# Shaping a minibinder against a DUF4926 protein

Our target is a bacterial protein containing a DUF4926 domain. Its binding site is a stretch of beta strands rich in hydrophobic side chains, with some acidic residues among them and loops alongside.

Here is the target: MTLELYQEVTLTRDLPEYELKAGDIATLVDFVPHPSGGEEGCVLEVFNAVGESLTVIVVPISTVSSLSADEILTVRSLAKAS

And here is our starting minibinder, 63 residues long: PRKIISDNSPRDQRRLLDAAFAFLLENYGPERAAAGLPVDVDEIEEMAREWIRYWIAAQRRAQ

The two are predicted to dock like this:
Amino acid sequence: MTLELYQEVTLTRDLPEYELKAGDIATLVDFVPHPSGGEEGCVLEVFNAVGESLTVIVVPISTVSSLSADEILTVRSLAKAS
Amino acid sequence: PRKIISDNSPRDQRRLLDAAFAFLLENYGPERAAAGLPVDVDEIEEMAREWIRYWIAAQRRAQ
Repeated sequence: MTLELYQEVTLTRDLPEYELKAGDIATLVDFVPHPSGGEEGCVLEVFNAVGESLTVIVVPISTVSSLSADEILTVRSLAKAS
Repeated sequence: PRKIISDNSPRDQRRLLDAAFAFLLENYGPERAAAGLPVDVDEIEEMAREWIRYWIAAQRRAQ
């Protein structure tokens, strides 16, 4: 599995602190090196279905996966605020 | 693709700084603690700021 900048990736687990779930899509915009050679971070920009930027997060590289030919994209409604 | 965070936007730089800081605190801090080293929040913030400077320089080279 090879991650390349500016590809779309999917989350491998829920990120409740960001109100994101496994299977959500984000764009890989950069990497954050680990200072002591541990797991690298991925800088992700998350967009809604109409292309508006929702958030920027950094998660360990193991939190993302490239999209697979065996997967079909779906839509998920975001939780309502207040 | 769509809008990508901009190296010239102070808002985007702040979002990146906060994200990098949170990542380092959660993923580097525990390694320091496990090694018996102090976990210094100010040091981790400076590491995040250093990463932002590298990121900005890299974006400008690509232009």

The binder's opening loop lies near target Glu45 and Phe47. Its first helix crosses the strands toward target His34, Pro35 and Ser36, and its second passes over target Asp30 and Val32.

We make each variant by mutating the best binder so far, which we call the reference. Every gain, loss and tie, like every structure, is a computational estimate rather than a measurement.

## Trp51Ile

We begin in the second helix. Trp51 rests against target Asp30, Phe31, Val32, Pro33 and Val43, and hydrogen-bonds to the backbone of that phenylalanine.

The Trp51Ile variant is one to drop: it is predicted to bind far worse. No reliable bound arrangement emerges. Isoleucine has neither a broad ring nor a side-chain hydrogen-bond donor, and probably cannot fill the role.

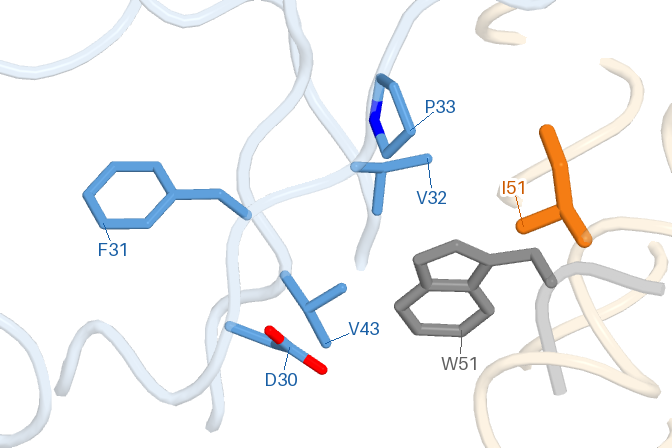
Trp51Ile, with the old side chain gray, the new one orange, and target Asp30, Phe31, Val32, Pro33 and Val43 blue. Each close-up shows one of several predicted models, with close polar atoms joined by dashes; the text follows the consensus of the predictions, so the two can differ.

## Ala20Val

Now to the first helix, where Ala20 only grazes target Val58.

It seems from the prediction that the Ala20Val variant binds more strongly, and it becomes our reference. Valine reaches target Val32, so its extra carbons plausibly fill a small hydrophobic gap.

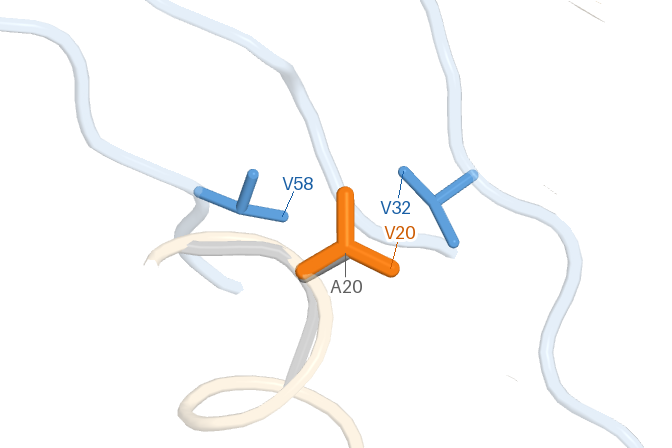
Ala20Val beside target Val32 and Val58.

## Lys3Arg

Lys3, in the opening loop, brushes target Phe47. Arginine keeps its positive charge.

The binder bearing Lys3Arg is predicted to perform like the reference, so lysine stays. Arginine finds no lasting partner on the target, suggesting that this side chain contributes little.

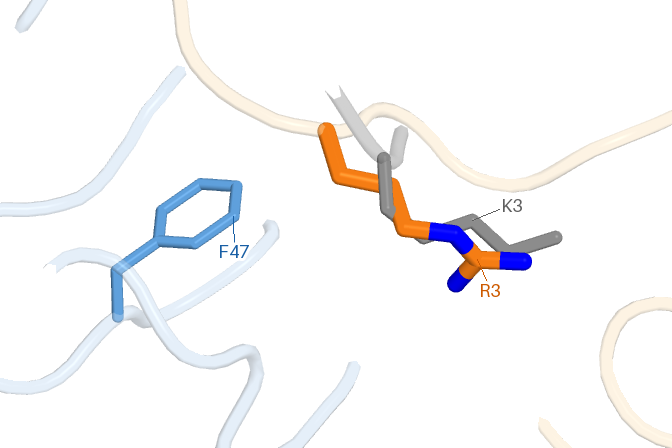
Lys3Arg near target Phe47.

## Ile5Gln

In the same loop, Ile5 lies against target Val29 and Val56, while its backbone hydrogen-bonds to target Glu45.

The Ile5Gln mutation is expected to leave this binder less able to bind, and we discard it. Glutamine makes no persistent contact, and binder Leu16 also loses touch with target Val43. A polar amide is probably a poor partner for the valines that help hold this loop down.

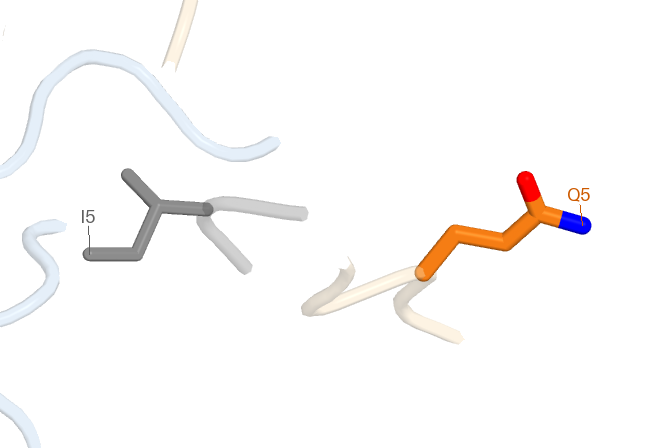
Ile5Gln, with the old binder superimposed on the new pose and no target residue near enough to draw.

## Lys3Gln

Back to Lys3 and its glancing contact with target Phe47. This time we remove the charge.

In the Lys3Gln variant, the modelled interaction is preserved, and the reference stands. Glutamine merely skims target Glu45, Phe47 and Gly51, so a positive charge here appears dispensable.

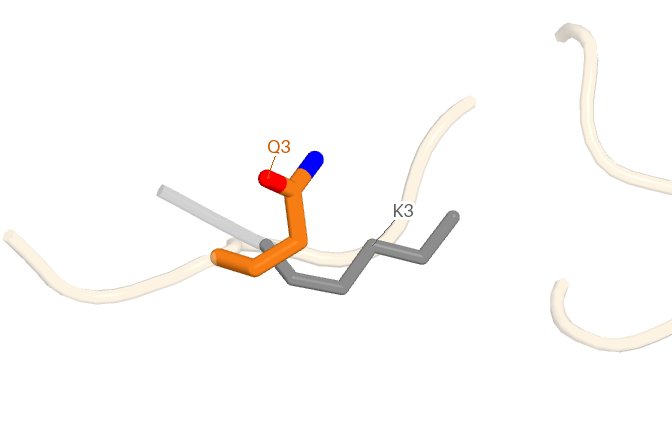
Lys3Gln, with no target residue close enough to show.

## Ala19Phe + Phe23Val + Glu31Tyr

These mutations all fall in the first helix. Ala19 sits against target Ile57 and Val58. Phe23 spreads across target Val32, Glu40, Gly41, Val58, Val59 and Pro60, and binder Glu31 hydrogen-bonds to target His34 and Ser36.

This variant goes: its predicted binding is far worse. It cannot be placed on the target with confidence. Crowding at position 19, a cavity at 23 or lost hydrogen bonds at 31 could each contribute, and we cannot separate them.

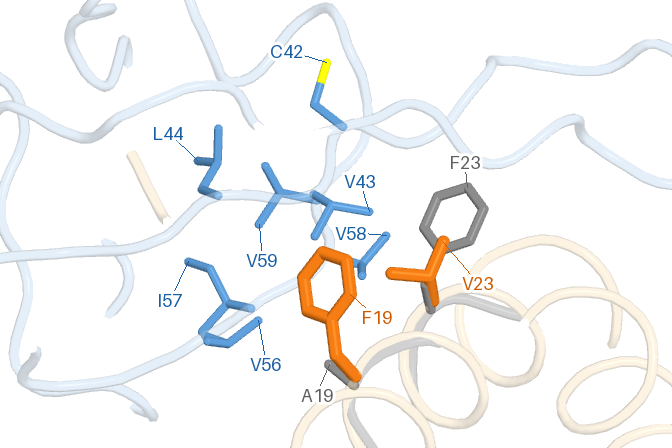
Phe23Val and Ala19Phe, overlaid on the earlier design's pose, with target residues including Val43, Ile57, Val58 and Val59.

## Val20Lys

Our Val20 leans on target Val32. What happens with a long, charged side chain there?

The Val20Lys variant seems, by computation, to bind far less strongly, so we keep valine. We get no dependable complex to inspect, but burying a charge against hydrophobic strands is likely costly, and lysine may also be too long.

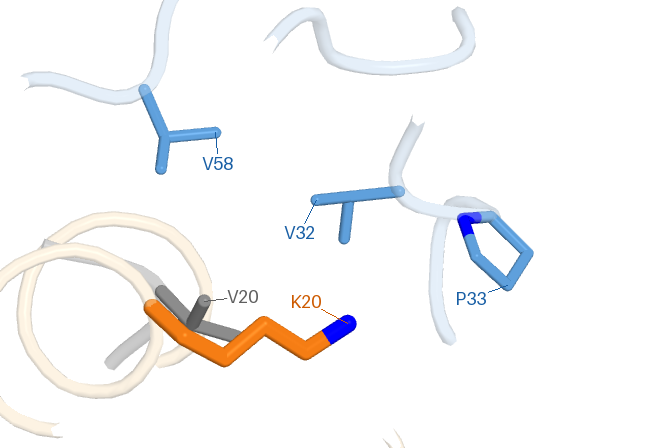
Val20Lys with target Val32, Pro33 and Val58.

## Ile4Pro

In the reference's opening loop, Ile4 contacts target Val29 and Phe47.

The binder bearing Ile4Pro is predicted to underperform the reference and is set aside. Proline only grazes target Glu45, although binder Ile5 now settles against that residue. The loss of hydrophobic contact probably matters, and proline's ring may also restrict the loop's shape.

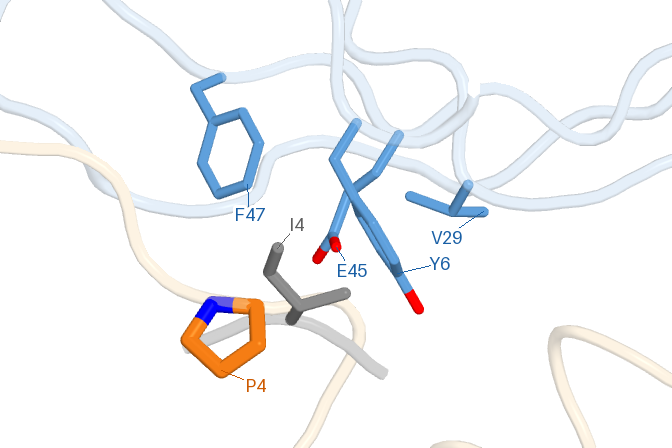
Ile4Pro among target Tyr6, Val29, Glu45 and Phe47.

## Val20Phe

We return to Val20, the partner of target Val32, and give it an aromatic ring.

The Val20Phe mutation is expected to leave the binder far less able to bind, and valine stays. No convincing bound structure appears. Since phenylalanine is hydrophobic too, size is the likely problem: the gap seems to admit valine but nothing much larger.

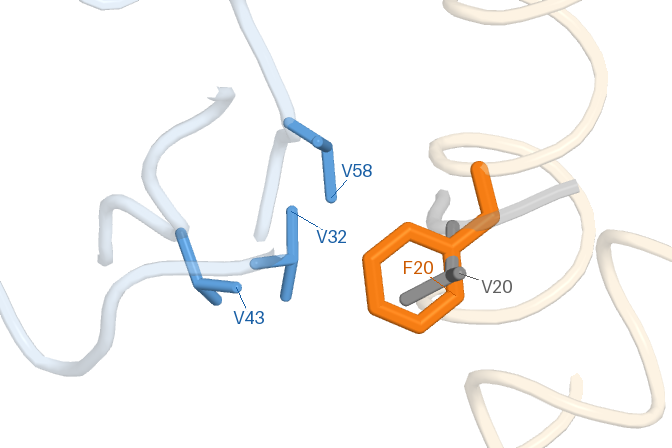
Val20Phe with target Val32, Val43 and Val58.

## Gln59Glu

Toward the end of the second helix, Gln59 just reaches target Asp30.

In the Gln59Glu variant, the computed interaction is maintained, and we retain glutamine. The glutamate puts a negative charge near target Asp30. Meanwhile, binder Arg2 and Ile4 gain backbone hydrogen bonds to target Thr27 and Glu45, respectively, and Ile4 meets target Ser53. These effects may cancel, or each may simply be small.

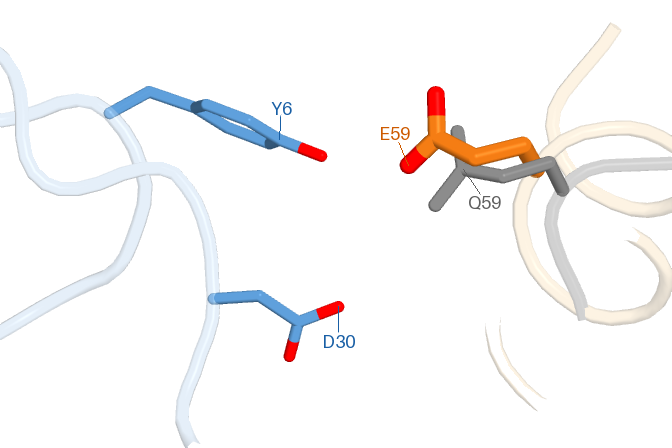
Gln59Glu with target Tyr6 and Asp30.

## Tyr28Leu

Tyr28, in the first helix, lays its ring against His34 and Pro35 of the target's loop.

Tyr28Leu is one to leave behind, with weaker predicted binding. Leucine touches the same residues, so the contacts alone don't explain this. Perhaps a flat aromatic face fits the histidine and proline rings better.

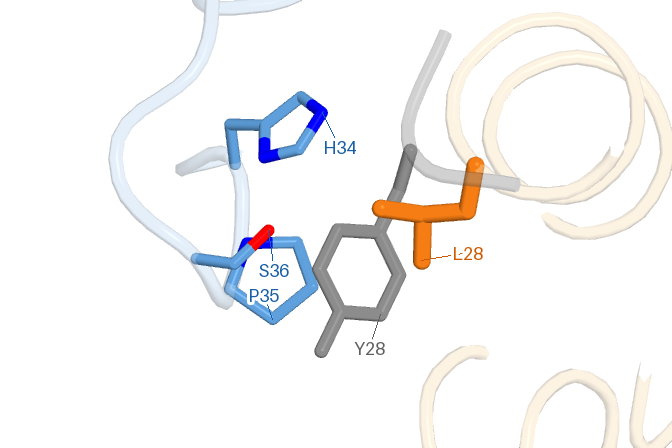
Tyr28Leu beside target His34, Pro35 and Ser36.

## Tyr28Trp

Take the same tyrosine, against target His34 and Pro35, and enlarge its ring system.

The prediction suggests that the Tyr28Trp variant binds about as strongly as the reference, which remains unchanged. Tryptophan keeps those contacts and adds a hydrogen bond to target Ser36. An aromatic face appears to be what counts, and the added bond brings no evident gain.

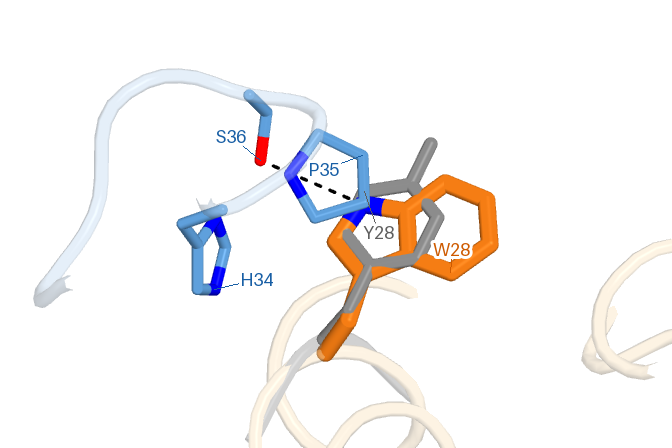
Tyr28Trp beside target His34, Pro35 and Ser36.

## Lys3Leu + Leu16Ile + Phe23Leu

Here we change both the opening loop and the first helix. Lys3 brushes target Phe47, Leu16 meets target Val43, and Phe23 covers the patch around target Val32, Gly41 and Val58.

The binder bearing these mutations is predicted to fall far below the reference, so none is kept. Its position on the target is uncertain. Losing the Phe23 ring is a plausible cause, but the other mutations may share the blame.

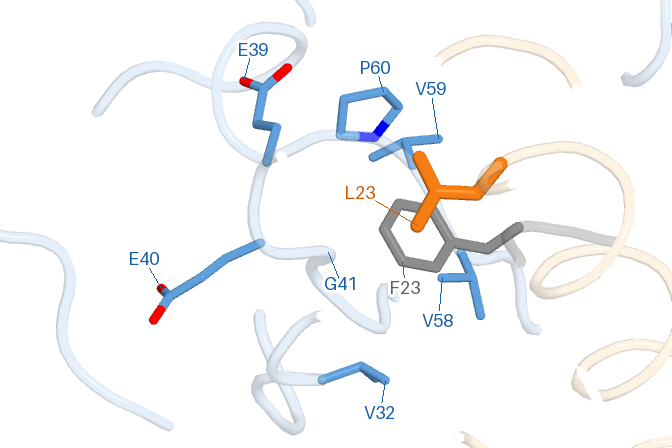
Phe23Leu with target residues including Val32, Glu40, Gly41, Val58 and Pro60.

## Ile5Trp + Phe23Val + Asn27Glu

In the loop, Ile5 touches target Val29 and Val56 and makes a backbone hydrogen bond to target Glu45. In the first helix, Phe23 occupies its broad patch, and Asn27 has a backbone hydrogen bond with target His34.

Together, these mutations are expected to leave the binder far less able to bind, and we reject them. Again, no trustworthy complex emerges. Every combination that removes Phe23 fares this way, which points to its ring without isolating it.

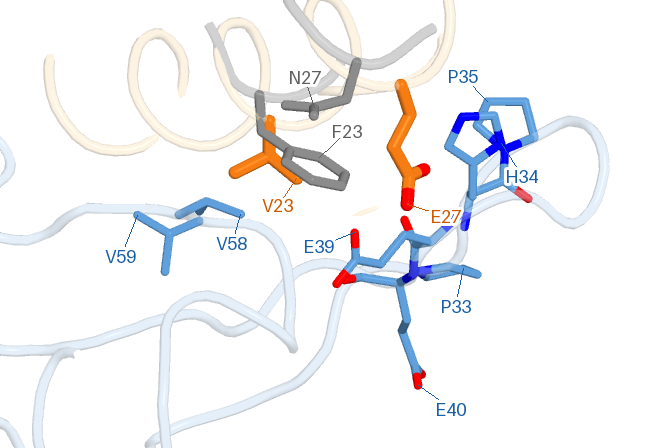
Phe23Val and Asn27Glu, overlaid on the earlier design's pose, with target residues including His34, Pro35, Glu40 and Val58.

## Leu16Phe

Now we change Leu16 alone, where the first helix meets target Val43.

In the Leu16Phe variant, the predicted interaction is weakened, so leucine stays. Phenylalanine keeps target Val43 and adds target Val56, so the contacts offer no clear explanation. The rigid ring may fit awkwardly despite reaching farther.

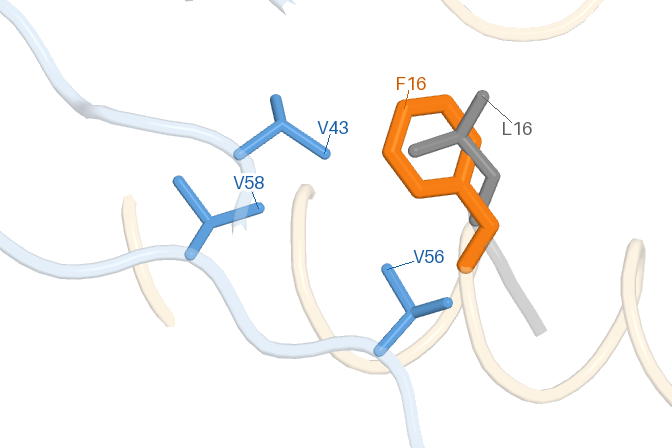
Leu16Phe with target Val43, Val56 and Val58.

## Ile52Leu

Ile52 sits in the second helix, without any sustained target contact. Leucine moves the side chain's branch point.

The Ile52Leu variant is a keeper: it is predicted to bind better and becomes the reference. Leucine does not engage the target either, but contacts shift elsewhere. Binder Arg2 gains hydrogen bonds to target Thr27 and the backbone of target Asn48, and binder Ile4 gains a backbone hydrogen bond to target Glu45. Binder Leu16 leaves target Val43. The benefit is probably indirect, perhaps through leucine's preference for helices or altered packing within the binder.

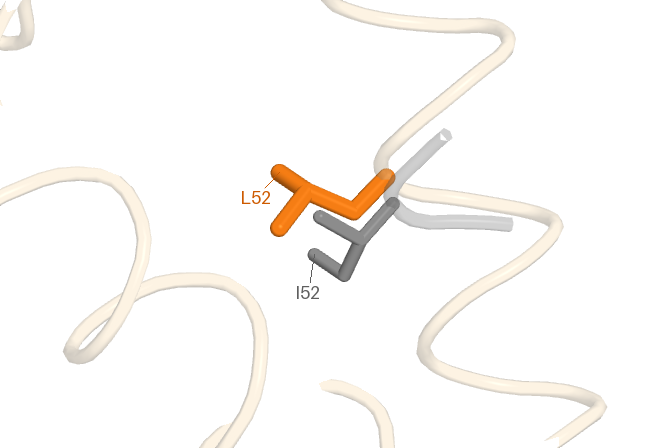
Ile52Leu, with no target residue near enough to draw.

## Trp55Phe

A turn farther along that helix, Trp55 rests against target Asp30.

It seems from the model that the Trp55Phe variant binds less strongly, and we keep tryptophan. Phenylalanine touches target Val29 and Asp30, but binder Arg2 loses its bonds to target Thr27 and Asn48, and binder Lys3 parts from target Tyr6. The larger ring may help seat the binder so that its opening loop can engage.

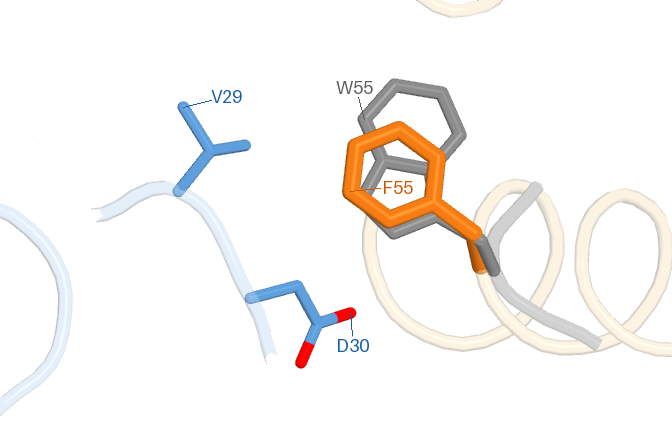
Trp55Phe beside target Val29 and Asp30.

## Ile4Leu + Asp7Pro + Trp51Tyr

In the loop, Ile4 now touches target Phe47 and Ser53 and makes a backbone hydrogen bond to target Glu45, while Asp7 has no stable target partner. In the second helix, Trp51 lies against target Asp30, Val32 and Val43 and bonds to the backbone of target Phe31.

The binder bearing these mutations is predicted to outperform the reference, and we keep all three. Leu4 nestles against target Tyr6, Thr27 and Phe47, while Pro7 makes no lasting contact. Tyr51 hydrogen-bonds to target Asp30 and touches target Val32. Elsewhere, binder Leu16 regains target Val43, binder Pro1 and Lys3 lose target Tyr6, and binder Arg2 loses its bond to target Thr27.

Unlike isoleucine at position 51, tyrosine retains a ring and a donor, which may be why it is accommodated. Proline may stiffen the loop, but no single mutation can take the credit.

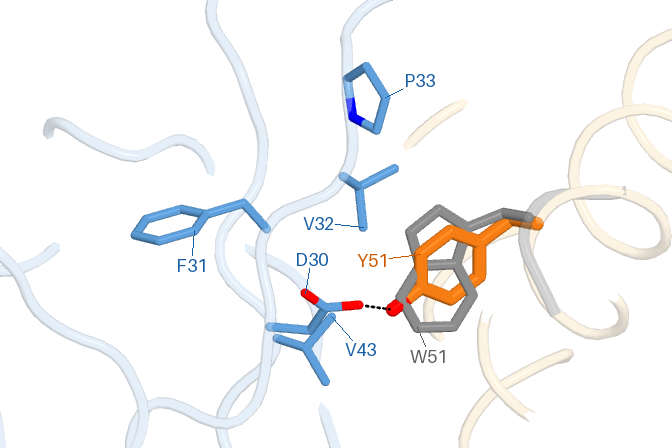
Trp51Tyr with target Asp30, Phe31, Val32, Pro33 and Val43.

## Ile4Leu + Asp7Pro + Ala20Val + Trp51Tyr + Ile52Leu

These mutations make up our best design. It is predicted to bind far better than the start, with a confidently modelled interface.

Here is its sequence: PRKLISPNSPRDQRRLLDAVFAFLLENYGPERAAAGLPVDVDEIEEMAREYLRYWIAAQRRAQ

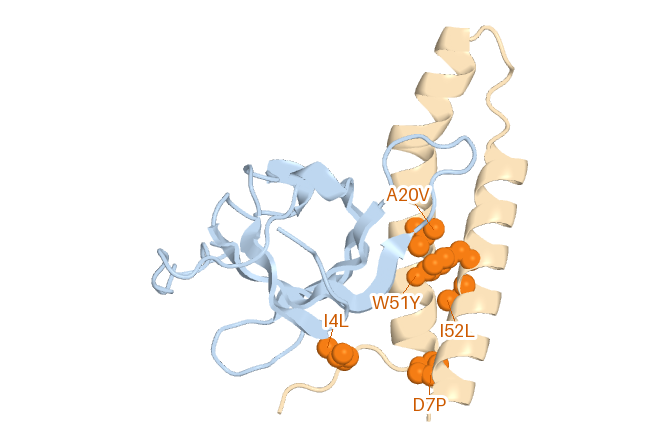
The whole final complex, with the target pale blue, the binder pale orange, and side chains that differ from the start as orange spheres.

So what does this target want? In the binder's first helix, the predictions favor hydrophobic side chains of the right size: leucine at 16 and valine at 20, facing target Val43 and Val32. Phe23 looks like a central anchor, although it never changes alone. Position 28 prefers an aromatic ring against target His34 and Pro35.

In the second helix, they favor a ring with a hydrogen-bond donor at 51, leucine at 52, and tryptophan at 55 beside target Asp30. In the opening loop, they favor branched hydrophobic residues at 4 and 5, near target Phe47 and Val29. Binder positions 3 and 59 appear more forgiving.

The same predictions advise against proline at 4, a polar residue at 5, a bulky ring at 16, charge or bulk at 20, and trading the rings at 28, 51 and probably 23 for aliphatic side chains.